The target was a bacterial PemK family transcriptional regulator: MAARVNHGEIWLYRFKAPDKRRPVLVLSRQEAIPLLHTVMVAPVTSTIRDAPSQVVVGIDEGMKGPSAISLDHVQTVERSRLVQYVGALGPAKRREVCRALTIATGCV

The starting binder was this nanobody, numbered sequentially along its chain: QLQLVESGGGLVQAGGSMRLSCAASRNINFDYMGWHRQAPGKQRELVAKIENGRIYYADSVKGRFTISRDNTKNTVYLQMNSLKVEDTAVYYCAAGYKDDFYLYWGQGTQVTVSS

Structure prediction before any mutation:
């Protein structure tokens, strides 16, 4: 039922029981999202560690206050488990995510 | 699937009044309901909220705006009096639960205050 999940959006991901929902950033490139039943995501956490592989987000991205996207914990999840739109990254935050992902994957 | 829908925005002359409403698409008892606004080129800012039965107003609107909540529902209102040109912004409804670090946001309603 997440009819249009897009790259750079933050969605609630529904875990298996018990009923848990946690925000994740959609990382998959836009072209792959409708073609695959899974998507790559990075969790959003309320714990900010100031690590170079974290990106801070806040109200503009749909959070209650300062939170961090953790690029060290990228996962692949079923697209159908993305159940509620929360927000989206603007261009500056997208660039920060790209830099953080490069660090998290060791490409620098 | 939960959606918040704002209504009541529009154009108003300075000194005038306007009332915004926000209804949730499902009957859910939120711990937090509030209004935020974003003027062009600025960051979104809190205007007023009701959280755990306590009301808060930003200094810039205190005494002019009144937030209220329908006790039977997931509907929140913002009564805006003595409007100023600097109140011009998109107004967003927000709601959430005590232990969550994210909010559910509406799509926003434009308020334009003309002099």
């Amino acid at each position: 039922m997440a009819a249009r999940v897009n790259h750079g959006e933050i969605w609630l991901y529904r875990f298996k029981a018990p009923d848990k929902r946690r925000p994740v950033l959609v990382l998959s490139r836009q072209e792959a999202i409708p073609l695959l039943h899974t998507v790559m995501v990075a969790p959003v956490t309320s714990t900010i560690r100031d690590a170079p592989s974290q990106v801070v987000v806040g109200i503009d991205e749909g959070m209650k206050g300062p939170s961090a996207i953790s690029l060290d914990h990228v996962q692949t999840v079923e697209r159908s488990r993305l159940v509620q739109y929360v927000g989206a990254l603007g261009p500056a935050k997208r660039r920060e995510v790209c830099r953080a992902l490069t660090i998290a994957t060791g490409c620098v | 699937q939960l959606q918040l829908v704002e209504s009541g925005g529009g154009l108003v002359q300075a000194g005038g009044s306007m009332r915004l409403s926000c209804a949730a698409s499902r009957n859910i008892n939120f711990d937090y309901m509030g209004w935020h606004r974003q003027a062009p080129g600025k960051q979104r800012e809190l205007v007023a909220k009701i959280e755990n039965g306590r009301i808060y107003y930003a200094d810039s609107v205190k005494g002019r705006f009144t937030i209220s909540r329908d006790n039977t529902k997931n509907t929140v209102y913002l009564q805006m009096n003595s409007l100023k040109v600097e109140d011009t912004a998109v107004y967003y409804c927000a709601a959430g639960y005590k232990d969550d670090f994210y909010l559910y946001w509406g799509q926003g309603t434009q308020v334009t205050v003309s002099s």

Every structure and every effect on binding described here was predicted by computation, and none was measured.

We begin with E51R + D100E, one change in the binder's CDR2 and one in its CDR3. The starting design could not be placed reliably on the target, so neither old residue had contacts to speak of. Predicted binding improved, and this variant became the incumbent, the design to beat. It had a defined pose, in which R51 lay against target K64 and hydrogen-bonded to its backbone, despite their like charges. The backbone of E100 bonded to the same lysine. Arginine's reach may have helped to seat the binder, but the two changes share the credit.

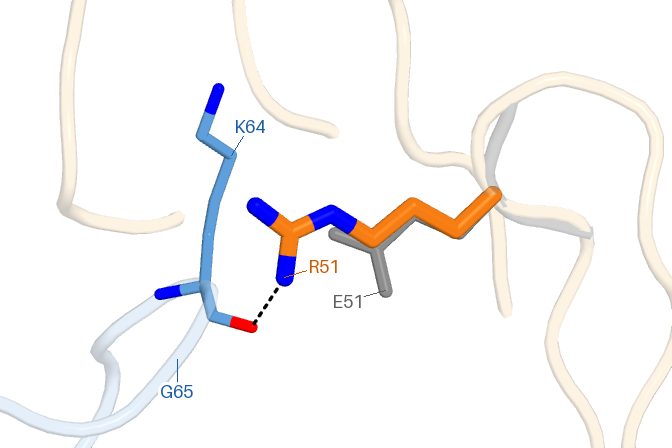
E51R beside target K64 and G65, with the old binder overlaid on the new pose, the old side chain in gray, the new one in orange and target residues in blue. Here and below, any dashes link polar atoms that lie close in one sampled model; the description keeps to bonds found in a majority of the models.

Next came G96Y + K98L, at two CDR3 positions that only grazed target K64. Predicted binding was sharply reduced, and the pose became uncertain. A tyrosine may not have fitted where glycine had been, although the leucine could also have contributed.

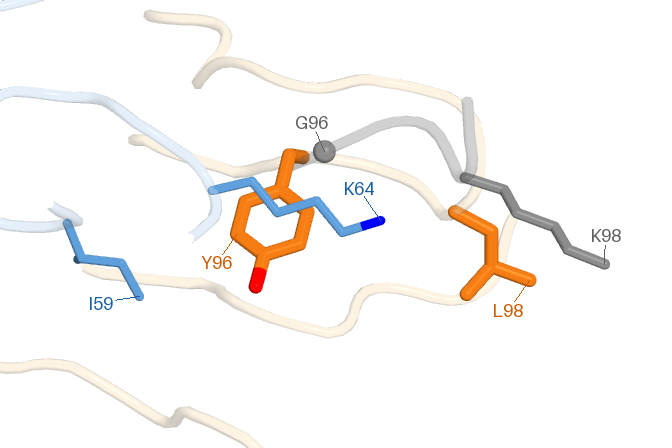
G96Y + K98L, shown with target I59 and K64.

G96Q + Y102R changed that glycine again, along with a CDR3 tyrosine that rested on target L12, P23 and M63. The result was a large reduction in predicted binding, with no dependable model of the complex. Those target residues are nonpolar and would probably make a poor home for a charged arginine. Glutamine may also have crowded position 96.

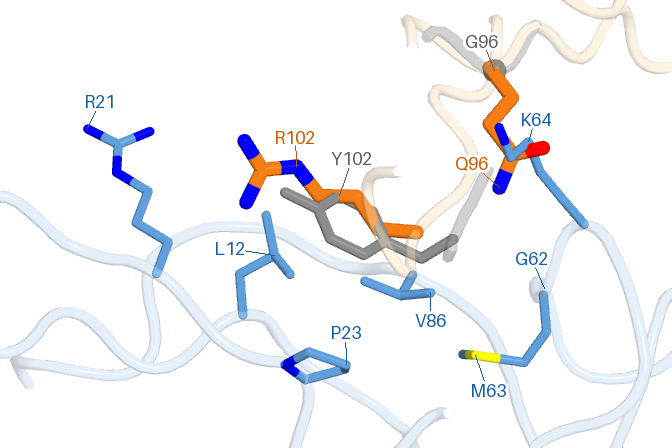
G96Q + Y102R overlaid on the incumbent's pose, near target L12, P23, M63 and K64.

Now consider D31P + R51E. In CDR1, D31 formed a salt bridge with target K64, while R51 bonded to that lysine's backbone. Predicted binding was greatly reduced, and the binder no longer settled into a clear position. Proline cannot make a salt bridge, and glutamate cannot donate arginine's hydrogen bond, so either loss might have been enough.

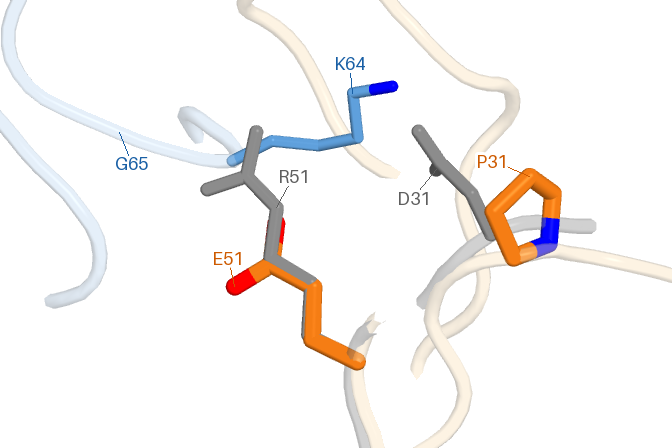
D31P + R51E overlaid on the incumbent's pose, with target K64 and G65.

Y104N was a single change at the end of CDR3, where the tyrosine leaned on target Q84. Predicted binding improved greatly, and the variant took over as the incumbent. N104 made a hydrogen bond to target Q84. Amide side chains can both donate and accept such bonds, and a small polar partner apparently suited that glutamine better than a bulky ring did.

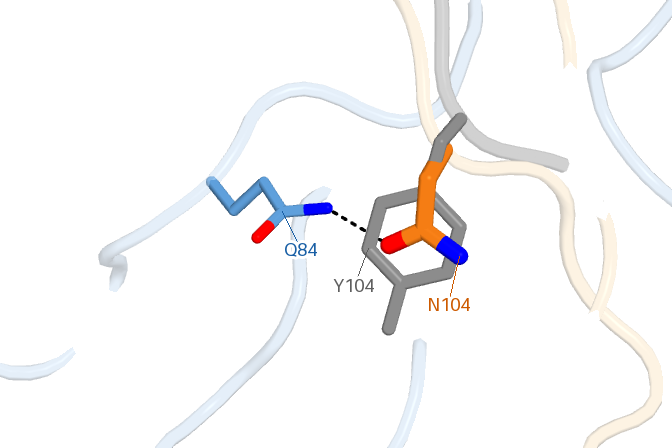
Y104N next to target Q84.

On that background, R51D + K98D replaced two basic residues with acids. R51 had been bonded to the backbone of target K64, and K98 had just brushed the same residue. Predicted binding was reduced by a wide margin, and no trustworthy pose emerged. You might have expected acids to be welcome near a lysine. One reading is that the backbone bond from R51 mattered more than charge, though K98D was not tested separately.

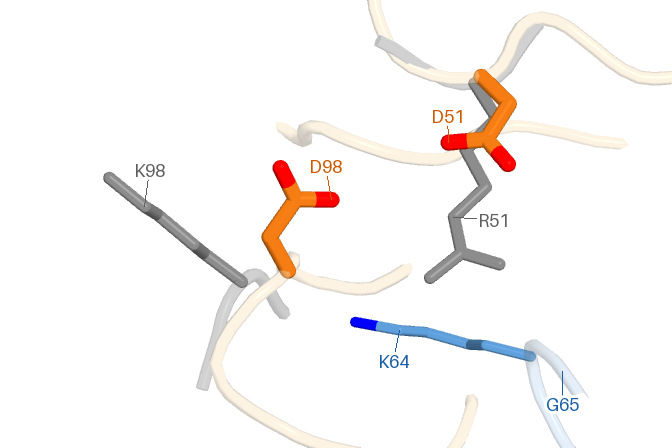
R51D + K98D overlaid on the incumbent's pose, beside target K64 and G65.

Y97E + Y102W altered two CDR3 tyrosines. Y97 bonded to target K64 through its own backbone, and Y102 covered target L12, P23 and M63. Predicted binding was essentially unchanged, so the incumbent stayed. E97 kept the backbone bond and W102 covered the same patch, although framework L46 lost touch with target I59. This suggests that position 97 worked mainly through its main chain, and that another large aromatic could serve at 102.

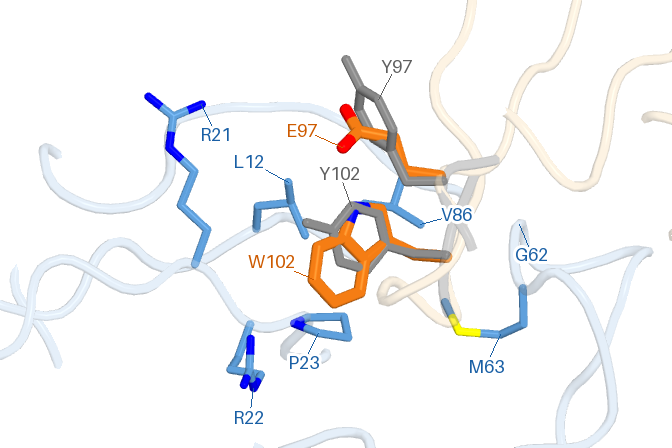
Y97E + Y102W, with target residues including L12, P23 and M63.

Staying in CDR3, we come to E100D + F101V. The backbone of E100 bonded to target K64. F101 nestled among target P23, V44, T45, S46, M63 and S67, and paired its backbone with that of target K64. This variant reduced predicted binding. The backbone bonds survived, but valine's side chain reached only target M63. Nearby, K98 gained a backbone bond to target K64, and Y102 traded target P23 for V86. The space vacated by the phenyl ring is a likely cause, though the return to aspartate at 100 may have counted too.

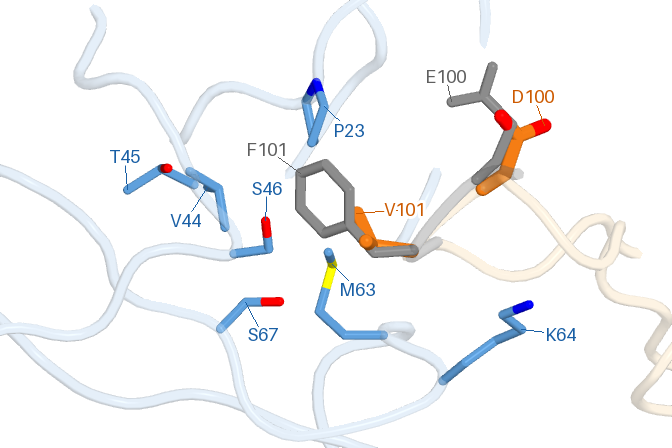
E100D + F101V among target P23, V44, T45, S46, M63, K64 and S67.

Y102V, on its own, changed the binder residue lying over target L12, P23 and M63. Predicted binding was severely reduced, and the complex could not be modelled with confidence. Valine is nonpolar but short, so it seems that this patch needed a broad side chain as well as a hydrophobic one.

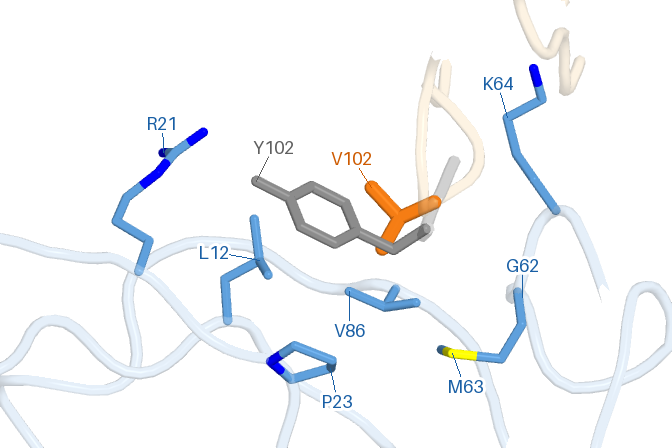
Y102V, with target residues including L12, P23, M63 and V86.

Y32F + K98R combined two conservative changes. Y32, in CDR1, sat against target I59 and K64, and K98 made only glancing contact with that lysine. Predicted binding was strongly reduced. Both new residues kept the old contacts, while framework Q43 lost its hydrogen bond to target E61. The contacts do not readily explain so large an effect.

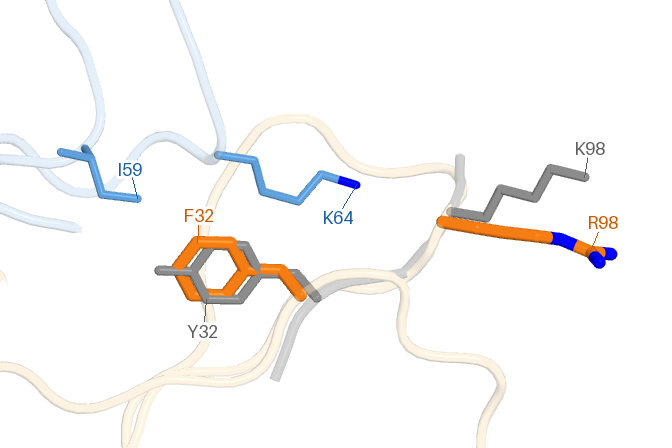
Y32F + K98R beside target I59 and K64.

In Y102F + N104Y, the residues replaced were the tyrosine on target L12, P23 and M63 and the asparagine bonded to target Q84. A steep reduction in predicted binding followed. F102 held the same patch, while Y104 lay against target L12 and Q84 without the hydrogen bond. In the framework, Q43 lost its bonds to target D60 and E61, and L46 came away from target I59. Given the earlier result for Y104N, reversing it probably accounted for much of the loss, but the missing hydroxyl at 102 cannot be cleared.

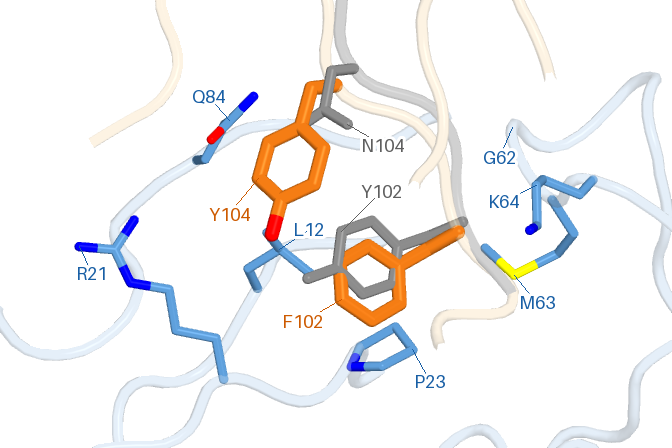
Y102F + N104Y, with target residues including L12, P23, M63 and Q84.

D31R + L103A changed the acid that paired with target K64, together with a CDR3 leucine. L103 lay along target G62, M63 and K64, with a main-chain hydrogen bond to the backbone of the glycine. Predicted binding was heavily reduced, leaving no reliable pose. Arginine would have faced the lysine with a like charge, and alanine would have covered less of the target loop, so both were plausible culprits.

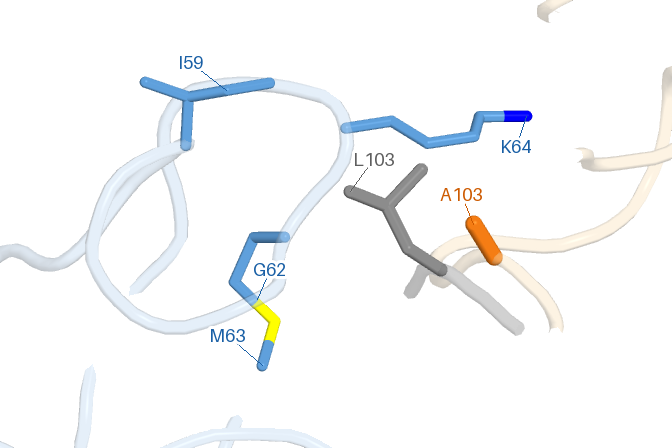
L103A overlaid on the incumbent's pose, with target I59, G62, M63 and K64.

Y32F + L103G revisited that leucine and the CDR1 tyrosine resting on target I59 and K64. Here too predicted binding was greatly reduced, and the binder's placement was uncertain. Glycine removes the side chain and loosens the backbone, which may have unsettled CDR3. But Y32F had already appeared in one large loss, so we cannot assign this one to glycine alone.

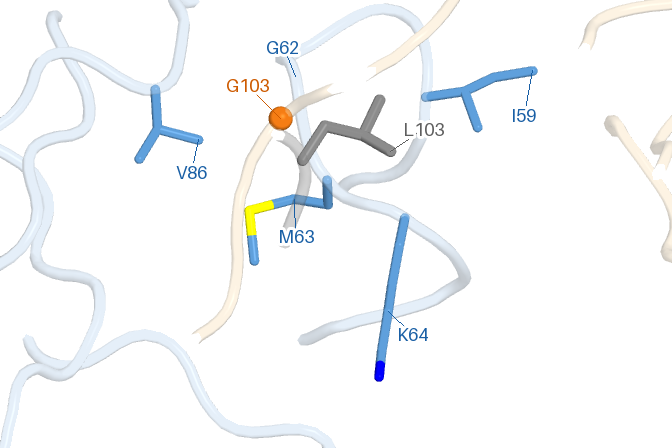
L103G near target I59, G62, M63, K64 and V86.

G96A + L103V added a methyl group to the glycine that skimmed target K64, and shortened the leucine lying along target G62, M63 and K64. Predicted binding was reduced. A96 now pressed against the target lysine, and the backbone of K98 bonded to it. V103 kept its bond and contact with target G62 but fell short of M63 and K64, and framework H36 lost contact with target I59. The lost packing may have outweighed anything the alanine offered.

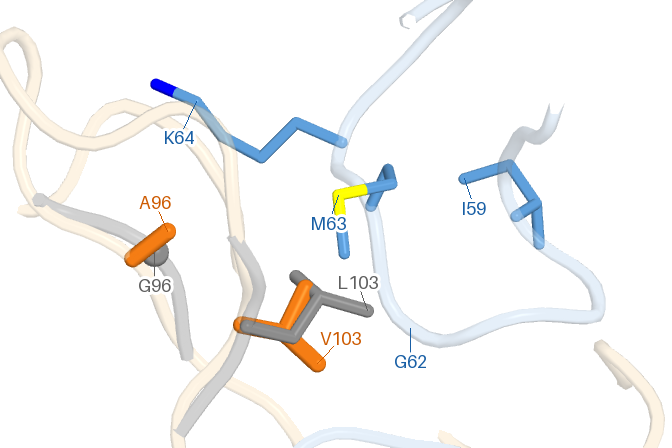
G96A + L103V, shown with target I59, G62, M63 and K64.

G96A + Y97L paired the same change beside target K64 with one at the neighboring tyrosine, whose backbone bonded to that lysine. Predicted binding improved, making this the new incumbent. A96 again rested on target K64, L97 preserved the backbone bond, and K98 added its own. That extra bond had also appeared in variants that fared worse, so it was no guarantee. A methyl group may have filled a small gap beside the lysine, this time with L103 intact, but the leucine at 97 could have contributed as well.

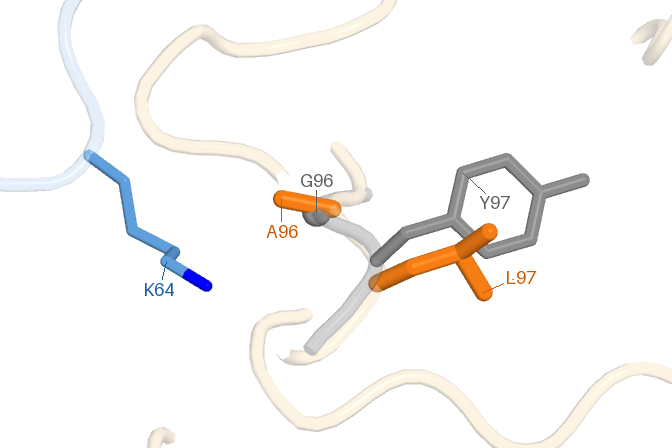
G96A + Y97L around target K64.

From there, D31E lengthened the CDR1 acid that formed the salt bridge to target K64. This left predicted binding about unchanged, and the incumbent kept its aspartate. E31 maintained the bridge and added some packing against the lysine, which suggests that the charge mattered more than the exact length.

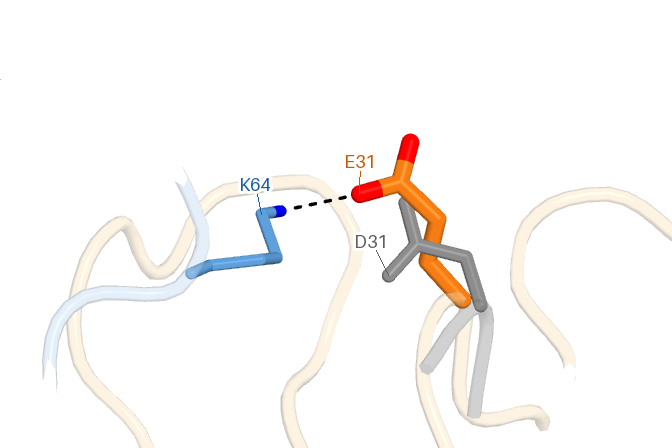
D31E next to target K64.

D31I put a branched hydrocarbon in place of that same salt-bridging aspartate. The reduction in predicted binding was large. I31 touched target K64 but could not pair with its charge. Elsewhere, H36 and Q43 lost their packing on target I59 and D60 respectively, and the charge of R51 no longer sat close to the lysine. Nonpolar contact was apparently no substitute for the salt bridge.

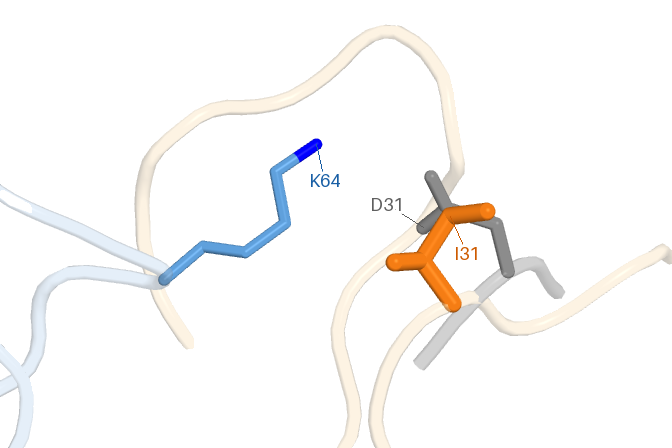
D31I beside target K64.

D31W exchanged the aspartate paired with target K64 for a large aromatic. Predicted binding was drastically reduced, and no convincing pose remained. Loss of the negative charge was again the likely reason, perhaps compounded by the bulk of the indole ring.

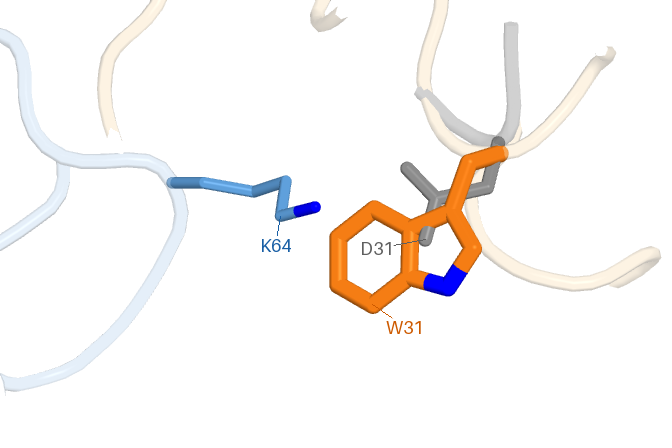
D31W overlaid on the incumbent's pose, with target K64.

The best design overall was therefore E51R + G96A + Y97L + D100E + Y104N, with a confidently modelled interface and predicted binding greatly improved over the start. Its sequence was: QLQLVESGGGLVQAGGSMRLSCAASRNINFDYMGWHRQAPGKQRELVAKIRNGRIYYADSVKGRFTISRDNTKNTVYLQMNSLKVEDTAVYYCAAALKDEFYLNWGQGTQVTVSS

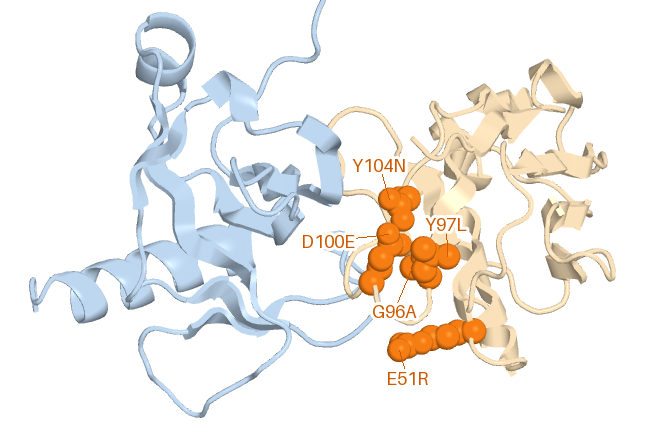
The whole final complex, with the target in pale blue, the binder in pale orange and the side chains that differ from the start as orange spheres.

So what did this target want from a binder? Above all, the predictions favored surrounding target K64. That meant an acid at binder position 31, either aspartate or glutamate, an arginine at 51 reaching the lysine's backbone, and hydrogen bonds from the CDR3 main chain at 97, 98, 100 and 101. Binder Y32 and a small residue at 96, alanine in the best design, lined the same site.

Beside it, the predictions favored substantial hydrophobic side chains: phenylalanine at 101 against target P23, V44, T45, S46 and M63, a large aromatic at 102 over target L12, P23 and M63, and leucine at 103 along target G62 to K64. At 104 they preferred asparagine, bonded to target Q84. The binder's framework also took part, though it was never varied, with H36 and L46 on target I59, Q43 bonded to target D60, E61 and A88, and W105 on target Y85 and V86.

The clearest things to avoid, because single changes showed them, were losing the acid at 31, shrinking 102 to valine and keeping tyrosine at 104. On the less direct evidence of paired changes, the predictions also disfavored acids at 51, large residues at 96 and smaller ones at 101 or 103, and they gave no reason to replace binder Y32 or K98.